# Designing a minibinder against a Blattabacterium diphosphokinase

An isoleucine stood out in one loop of the binding site, its hydrophobic side chain met by both a helix and the tail of the starting binder. It belonged to the target, 2-amino-4-hydroxy-6-hydroxymethyldihydropteridine diphosphokinase from Blattabacterium cuenoti, an enzyme of folate biosynthesis.

Target sequence: MNHHSLFLSLAYYKYDKQKYIKQSNNLISKLIGQIIIQSSIFKSKRYTMYNTYNFDYIILQITTKLSPGQILEKIVYIESILGVSNHSEKRNIQQQNIQCLYKNKIIDIDILFYDNIIVNSKKLQIPHPLLHLRKFILIPMCEIKPYQYHPIFNMYLLELLGIYIDN

Starting minibinder, 88 residues: MKKELTPEQKREYERLYKKYEREYRKAKRKFRKLARKFARGEGTEEDREKAIEAMIKMTHAAYQMASYALLYAGGSPDDDDYVPINLN

All the structures and binding effects described here, however plausible, were computed and not measured.

That isoleucine was the target's Ile118, and around it lay the binder's Tyr63 and Ala66 from helix 2 and Ile85 and Leu87 from the tail, a long C-terminal loop. The binder's two helices also covered a largely hydrophobic surface that included the target's Ile152, Phe153, Ile163 and Tyr164. Each mutant was made from the best design so far, the incumbent, and compared with it.

## 1. Positions 31 and 56

With aspartate in place of Phe31 in helix 1 and asparagine in place of Ile56 in helix 2, the binder was predicted to bind more tightly. Phe31 had rested against the target's Phe153, Met155 and Ile163, whereas Asp31 hydrogen-bonded to target Tyr164 through side chain and backbone. Ile56 had lacked a steady partner, but Asn56 bonded to target His132.

Elsewhere, binder Tyr24 and Lys28 gained hydrogen bonds to target Asn154, while binder Arg48 lost its salt bridge to target Asp166. The new bonds may have outweighed the losses, though neither mutation was tested alone. Both were carried forward.

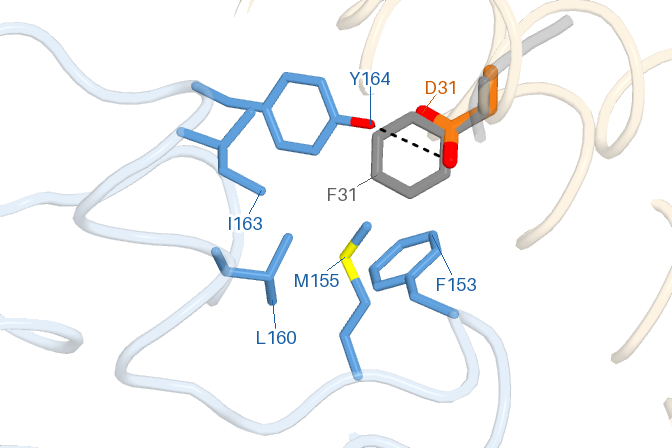
Aspartate (orange) in place of binder Phe31 (gray), with target Phe153, Met155, Leu160, Ile163 and Tyr164 in blue. Here and below, any dashes link polar atoms that lie close in one sampled model; the text follows the consensus of the predictions, so the two can differ.

## 2. Positions 24 and 87

Glutamate in place of Tyr24 and glutamine in place of Leu87 scored far below the incumbent. In helix 1, Tyr24 had hydrogen-bonded to the target's Asn154 and Ile152 backbone, while Leu87 had leaned on target Ile118 and Ile152. The mutant could not be placed reliably, so its contacts were unknown. Glutamate's shorter reach and glutamine's polarity were both plausible causes.

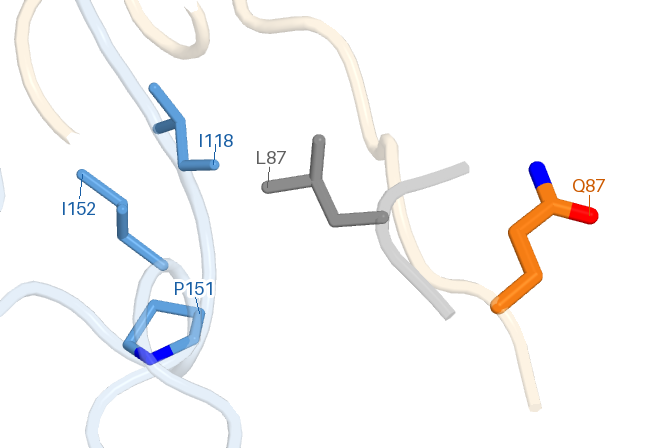
Glutamine in place of binder Leu87, overlaid on the incumbent's pose beside target Ile118, Pro151 and Ile152.

## 3. Positions 80 and 87

The tail received asparagine in place of Asp80 and methionine in place of Leu87, and predicted affinity fell sharply. Asp80 had hydrogen-bonded to the target's Ser67 and Gly69 backbone. The binder now shifted, leaving Asn80 just grazing target Lys135 and Met87 without a lasting contact, and the helix 1 bonds to target Asn154 disappeared. Altering two attachment points together may have loosened the tail.

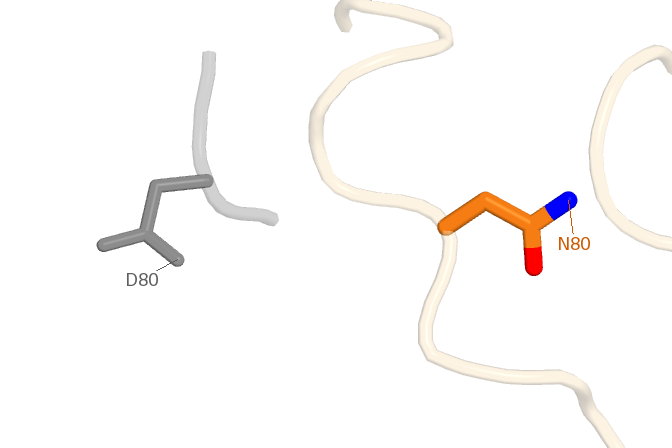
Asparagine in place of binder Asp80, with the old binder overlaid on the new pose and no target residue near enough to draw.

## 4. Positions 63 and 82

A mutant with glutamate in place of Tyr63 and alanine in place of Tyr82 was predicted to bind far more weakly. Tyr63 had nestled among the target's Ile118, Asn120, Gln125, Pro129 and Ile152, with a hydrogen bond to the backbone of target Pro127. In the tail, Tyr82 had covered target Ile117. No trustworthy pose emerged, perhaps because both rings were gone and a charge faced a partly hydrophobic pocket.

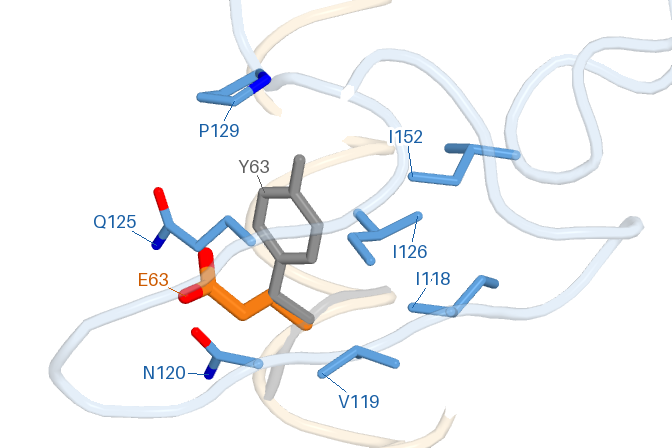
Glutamate in place of binder Tyr63, overlaid on the incumbent's pose among target residues including Ile118, Asn120, Pro129 and Ile152.

## 5. Positions 52 and 56

Helix 2 took leucine in place of Ile52 and threonine in place of Asn56, and predicted affinity fell. Leucine preserved the contact with target Leu133, but threonine only brushed target His132, where asparagine had made a hydrogen bond. Threonine's hydroxyl may have been too close to its own backbone to reach the histidine, although the leucine could also have contributed.

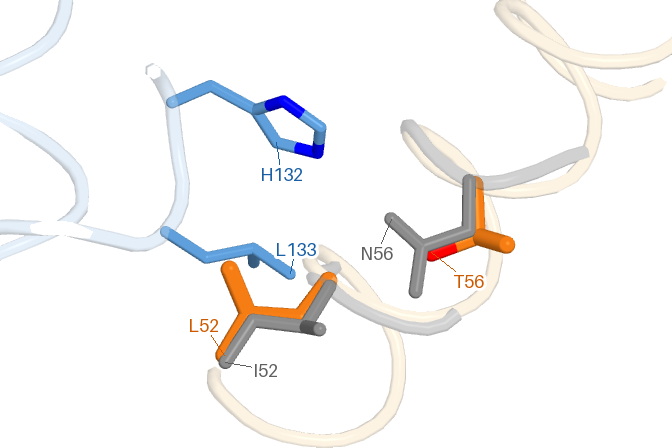
Leucine in place of binder Ile52 and threonine in place of Asn56, beside target His132 and Leu133.

## 6. Positions 35 and 87

With leucine in place of Ala35 and phenylalanine in place of Leu87, the design scored far below the incumbent. Ala35, in helix 1, had sat against target Tyr164, and Leu87 against target Ile118 and Ile152. Both replacements were hydrophobic but larger, which suggested crowding, though the modelled pose was too uncertain to confirm it.

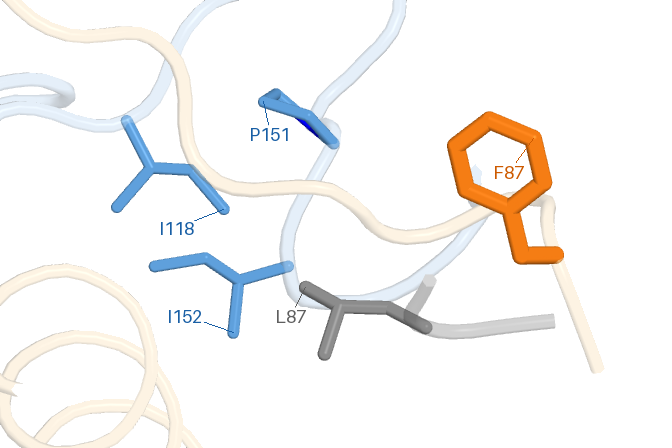
Phenylalanine in place of binder Leu87, overlaid on the incumbent's pose near target Ile118, Pro151 and Ile152.

## 7. Positions 63 and 80

Glutamine in place of Tyr63, together with glutamine in place of Asp80, made predicted affinity fall steeply. The binder adopted a different pose, with Gln63 out of the tyrosine's pocket and only skimming target Tyr164. Gln80 found nothing to replace the bonds to target Ser67 and Gly69. A flexible amide probably imitated neither a broad ring nor a compact carboxylate well.

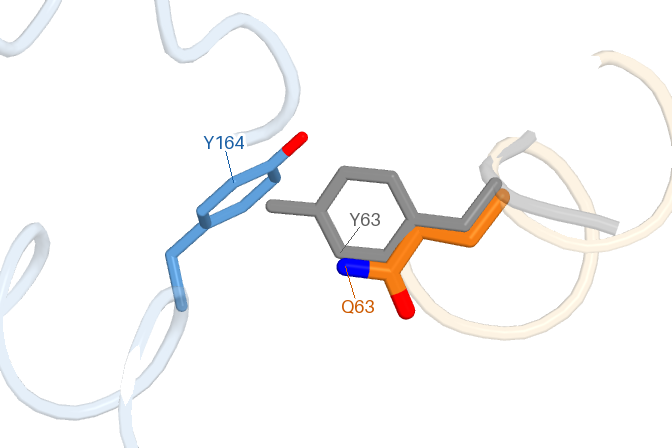
Glutamine in place of binder Tyr63 near target Tyr164, with the old binder overlaid on the new pose.

## 8. Positions 51 and 78

Given glycine in place of Ala51 and glutamate in place of Asp78, the binder was predicted to bind much more weakly. Ala51, in helix 2, had touched target Tyr164, and Asp78, in the tail, had hydrogen-bonded to the backbone of target Lys122. Neither replacement held a contact, and the binder moved. Glycine removed a methyl group and may have destabilized the helix, while glutamate may have overshot its partner.

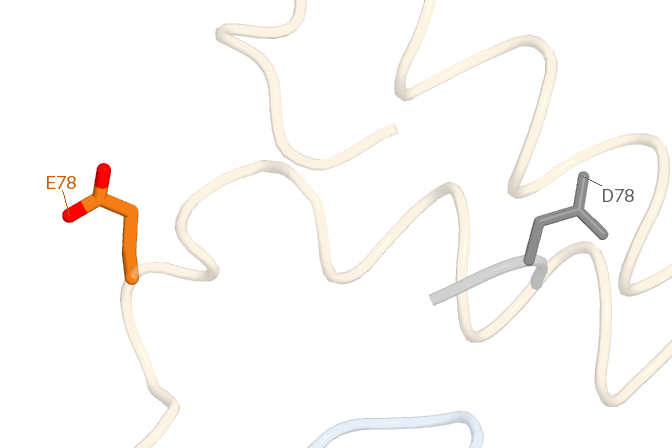
Glutamate in place of binder Asp78, with the old binder overlaid on the new pose and no target residue within drawing range.

## 9. Positions 32 and 63

Methionine in place of Arg32 and phenylalanine in place of Tyr63 scored far below the incumbent. Arg32, in helix 1, had lain at the fringe of target Phe153 and Asn154. In a shifted pose, Met32 met target Gln125, and Phe63 had no stable partner. Phenylalanine lacked the hydroxyl that had bonded to the backbone of target Pro127, so the ring alone may have been insufficient, but the methionine could equally have been responsible.

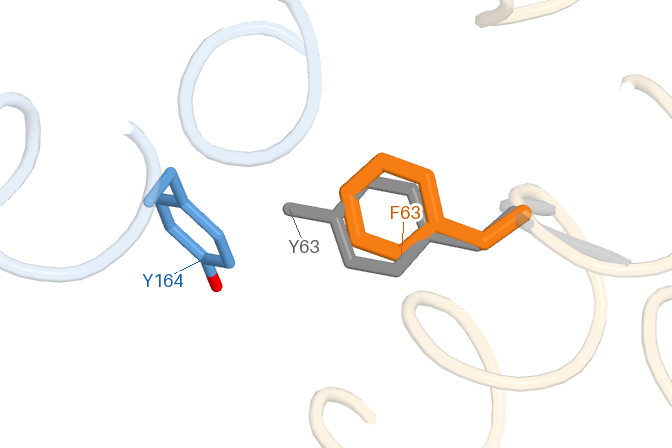
Phenylalanine in place of binder Tyr63, shown with target Tyr164 and the old binder overlaid on the new pose.

## 10. Positions 80 and 88

When the tail carried glutamate in place of Asp80 and glutamine in place of Asn88, predicted affinity fell a long way. Glu80 kept the charge but lost the hydrogen bonds, merely grazing target Gly69. Residue 88 stayed marginal near target Asn154, which lost its bonds to binder Tyr24 and Lys28. Side-chain length therefore seemed to matter at position 80.

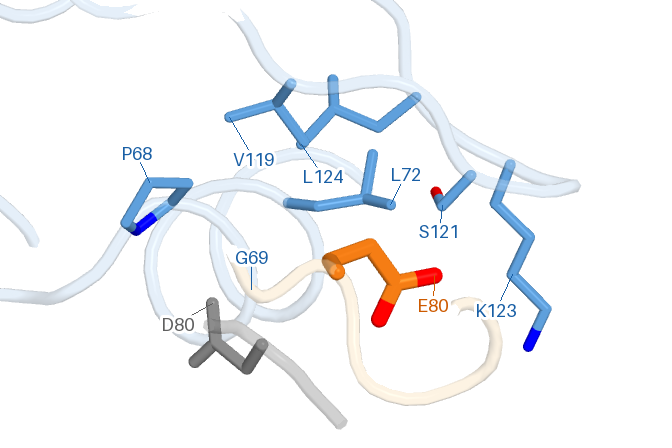
Glutamate in place of binder Asp80, with target residues including Pro68, Gly69, Ser121 and Leu124.

## 11. Positions 38 and 82

With isoleucine in place of Phe38 and tryptophan in place of Tyr82, predicted affinity rose. In helix 1, Ile38 kept the contact with target Ile163 but gave up target Tyr164. Trp82 still covered target Ile117 and now reached target Pro68 too. Binder Pro77 also settled against target Ser121, while binder Asp31 lost its backbone bond to target Tyr164.

The broader indole ring plausibly buried more hydrophobic surface, though the gain belonged to the pair. This mutant became the incumbent.

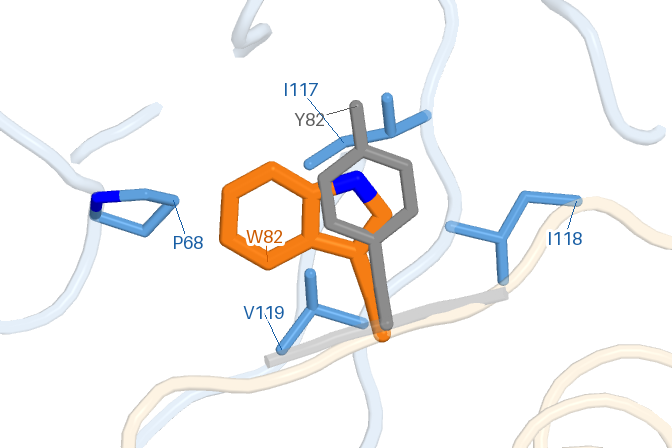
Tryptophan in place of binder Tyr82, beside target Pro68, Ile117, Ile118 and Val119.

## 12. Positions 66 and 79

Serine in place of Ala66 and serine in place of Asp79 gave a binder predicted to bind more weakly. Ser66 exchanged alanine's nonpolar contact with target Ile118 for a hydrogen bond to its backbone. Position 79, previously free, brushed target Ser121. Meanwhile binder Asp80 abandoned its bonds to target Ser67 and Gly69 for one to Ser121. The new bonds apparently did not repay what they displaced.

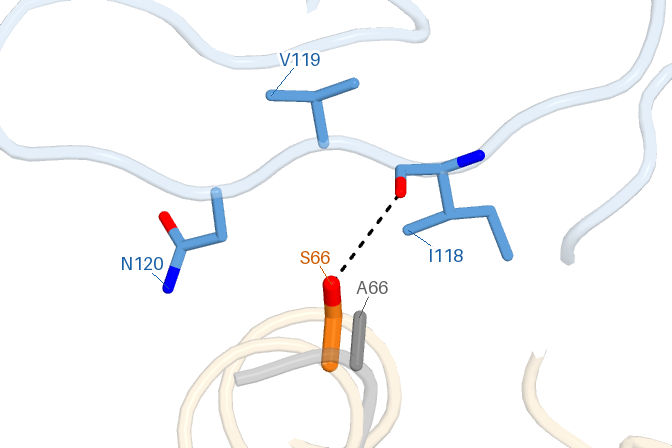
Serine in place of binder Ala66, beside target Ile118, Val119 and Asn120.

## 13. Positions 51 and 87

The mutant with serine in place of Ala51 and threonine in place of Leu87 scored below the incumbent. Ser51 retained little of alanine's contact with target Tyr164. Thr87 bonded to the backbone of target Pro151 but surrendered leucine's hold on target Ile118, and binder Ile38 came away from target Ile163. Both mutations put hydroxyls where nonpolar groups had fitted, probably a poor exchange.

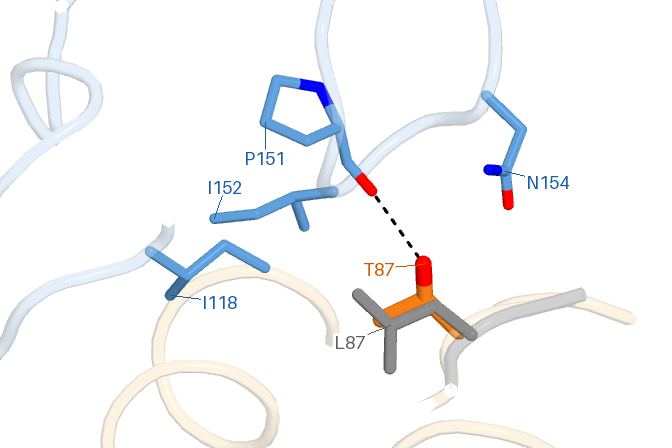
Threonine in place of binder Leu87, with target Ile118, Pro151, Ile152 and Asn154.

## 14. Positions 38 and 82

Leucine in place of Ile38 came with glutamine in place of Trp82, and predicted affinity fell heavily. The pose shifted, Leu38 lost target Ile163, and Gln82 left target Pro68 and Ile117 for a glancing contact with target Lys135. Helix 1 also lost hydrogen bonds to target Phe153 and Asn154. The result fitted a need for a ring at position 82, without clearing the leucine.

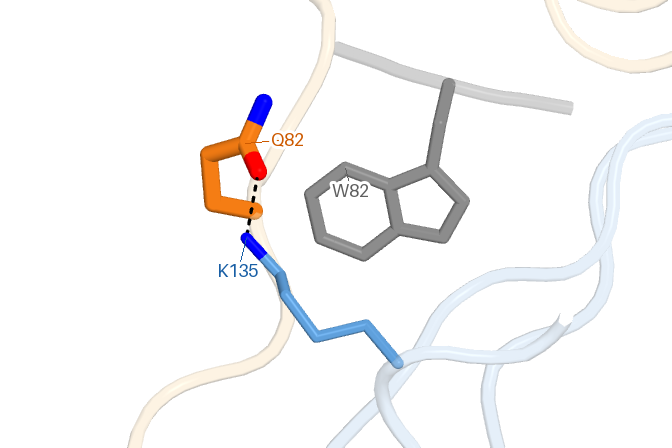
Glutamine in place of binder Trp82 near target Lys135, with the old binder overlaid on the new pose.

## 15. Positions 56 and 80

Carrying tyrosine in place of Asn56 and asparagine in place of Asp80, the design was predicted to bind more weakly. The bulky Tyr56 lost the bond to target His132 and found no substitute. Asn80 stayed against target Gly69, but its hydrogen bonding moved to target Ser121. The fall was milder than in mutant 3, suggesting that Asn80 alone did not dictate that larger loss, although the incumbents differed.

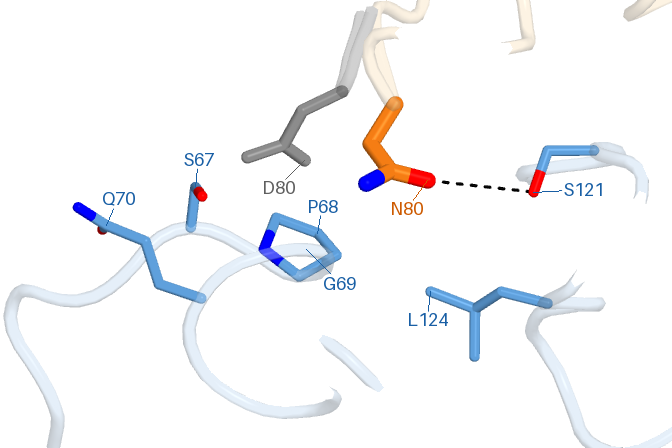
Asparagine in place of binder Asp80, with target residues including Ser67, Gly69 and Ser121.

## 16. Positions 66 and 82

Glutamine in place of Ala66 and serine in place of Trp82 scored far below the incumbent. Ala66 had fitted against target Ile118, and Trp82 had spanned target Pro68 and Ile117. With no dependable pose, the cause remained conjecture: glutamine may have been too large for its space, and serine too small and polar.

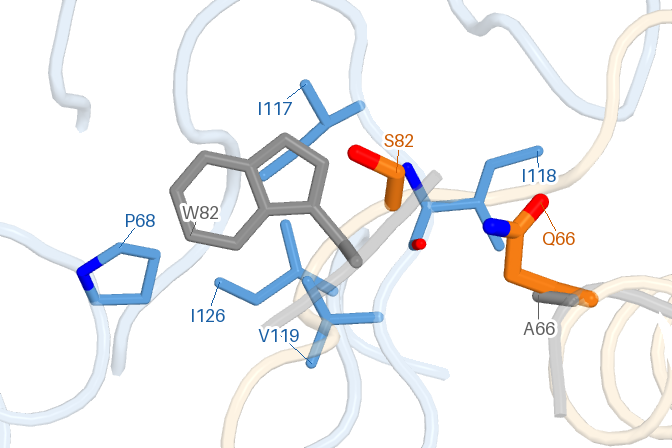
Glutamine in place of binder Ala66 and serine in place of Trp82, overlaid on the incumbent's pose near target Pro68, Ile117 and Ile118.

## 17. Positions 32 and 51

With glutamine in place of Arg32 and serine in place of Ala51, predicted affinity fell. In this incumbent, Arg32 had hydrogen-bonded to the backbone of target Phe153 and Ala51 had rested on target Tyr164. Both contacts vanished. Glutamine may have lacked arginine's reach, and serine again seemed a poorer neighbor for the ring than alanine.

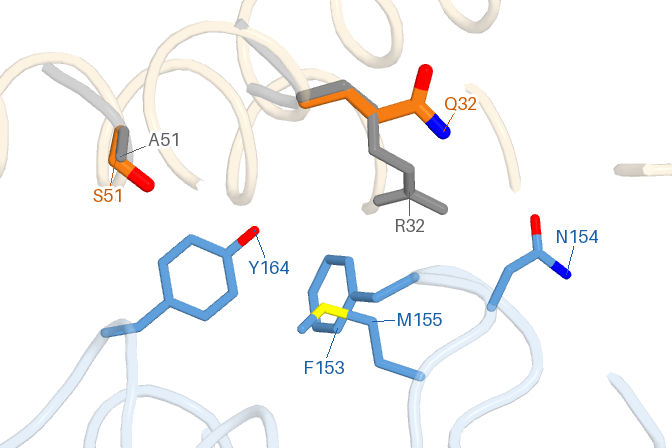
Glutamine in place of binder Arg32 and serine in place of Ala51, with target Phe153, Asn154, Met155 and Tyr164.

## The best design and what the target favored

Mutant 11 was the overall best and was predicted to bind far more tightly than the start, with a confidently modelled interface. It carried aspartate in place of Phe31, isoleucine in place of Phe38, asparagine in place of Ile56 and tryptophan in place of Tyr82.

Final sequence: MKKELTPEQKREYERLYKKYEREYRKAKRKDRKLARKIARGEGTEEDREKAIEAMNKMTHAAYQMASYALLYAGGSPDDDDWVPINLN

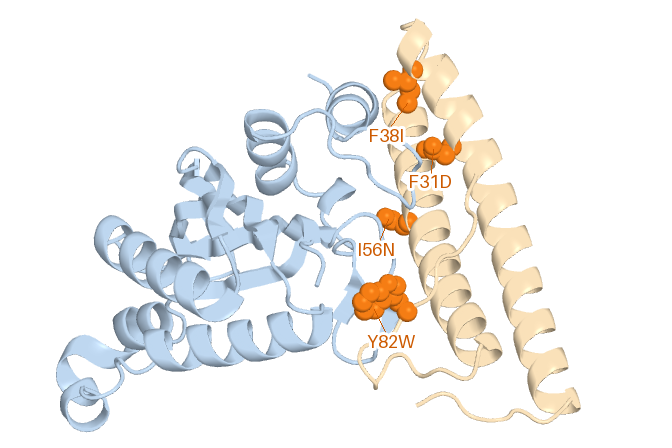
The final complex, with the target pale blue, the binder pale orange and side chains that differ from the start as orange spheres.

Because mutations came in pairs, preferences at single positions remained inferences. Around target Ile118, the predictions favored a binder with tyrosine at 63, offering both ring and hydroxyl, a small alanine at 66 and leucine at 87. The tail did best with a broad aromatic at 82 over target Pro68 and Ile117, and a short aspartate at 80 bonding to target Ser67 and Gly69.

Around target Tyr164, they favored alanines at binder positions 35 and 51 and a hydrogen-bonding aspartate at 31, with isoleucine at 38 against target Ile163. Polar groups of suitable reach completed the interface: binder Asn56 for target His132, binder Tyr24 and Lys28 for target Asn154, and binder Arg32 for the backbone of target Phe153.

The predictions argued against removing the binder's rings at 63 or 82, enlarging its closely fitted alanines, lengthening Asp80, or giving up a nonpolar contact with target Ile118 to gain a hydrogen bond.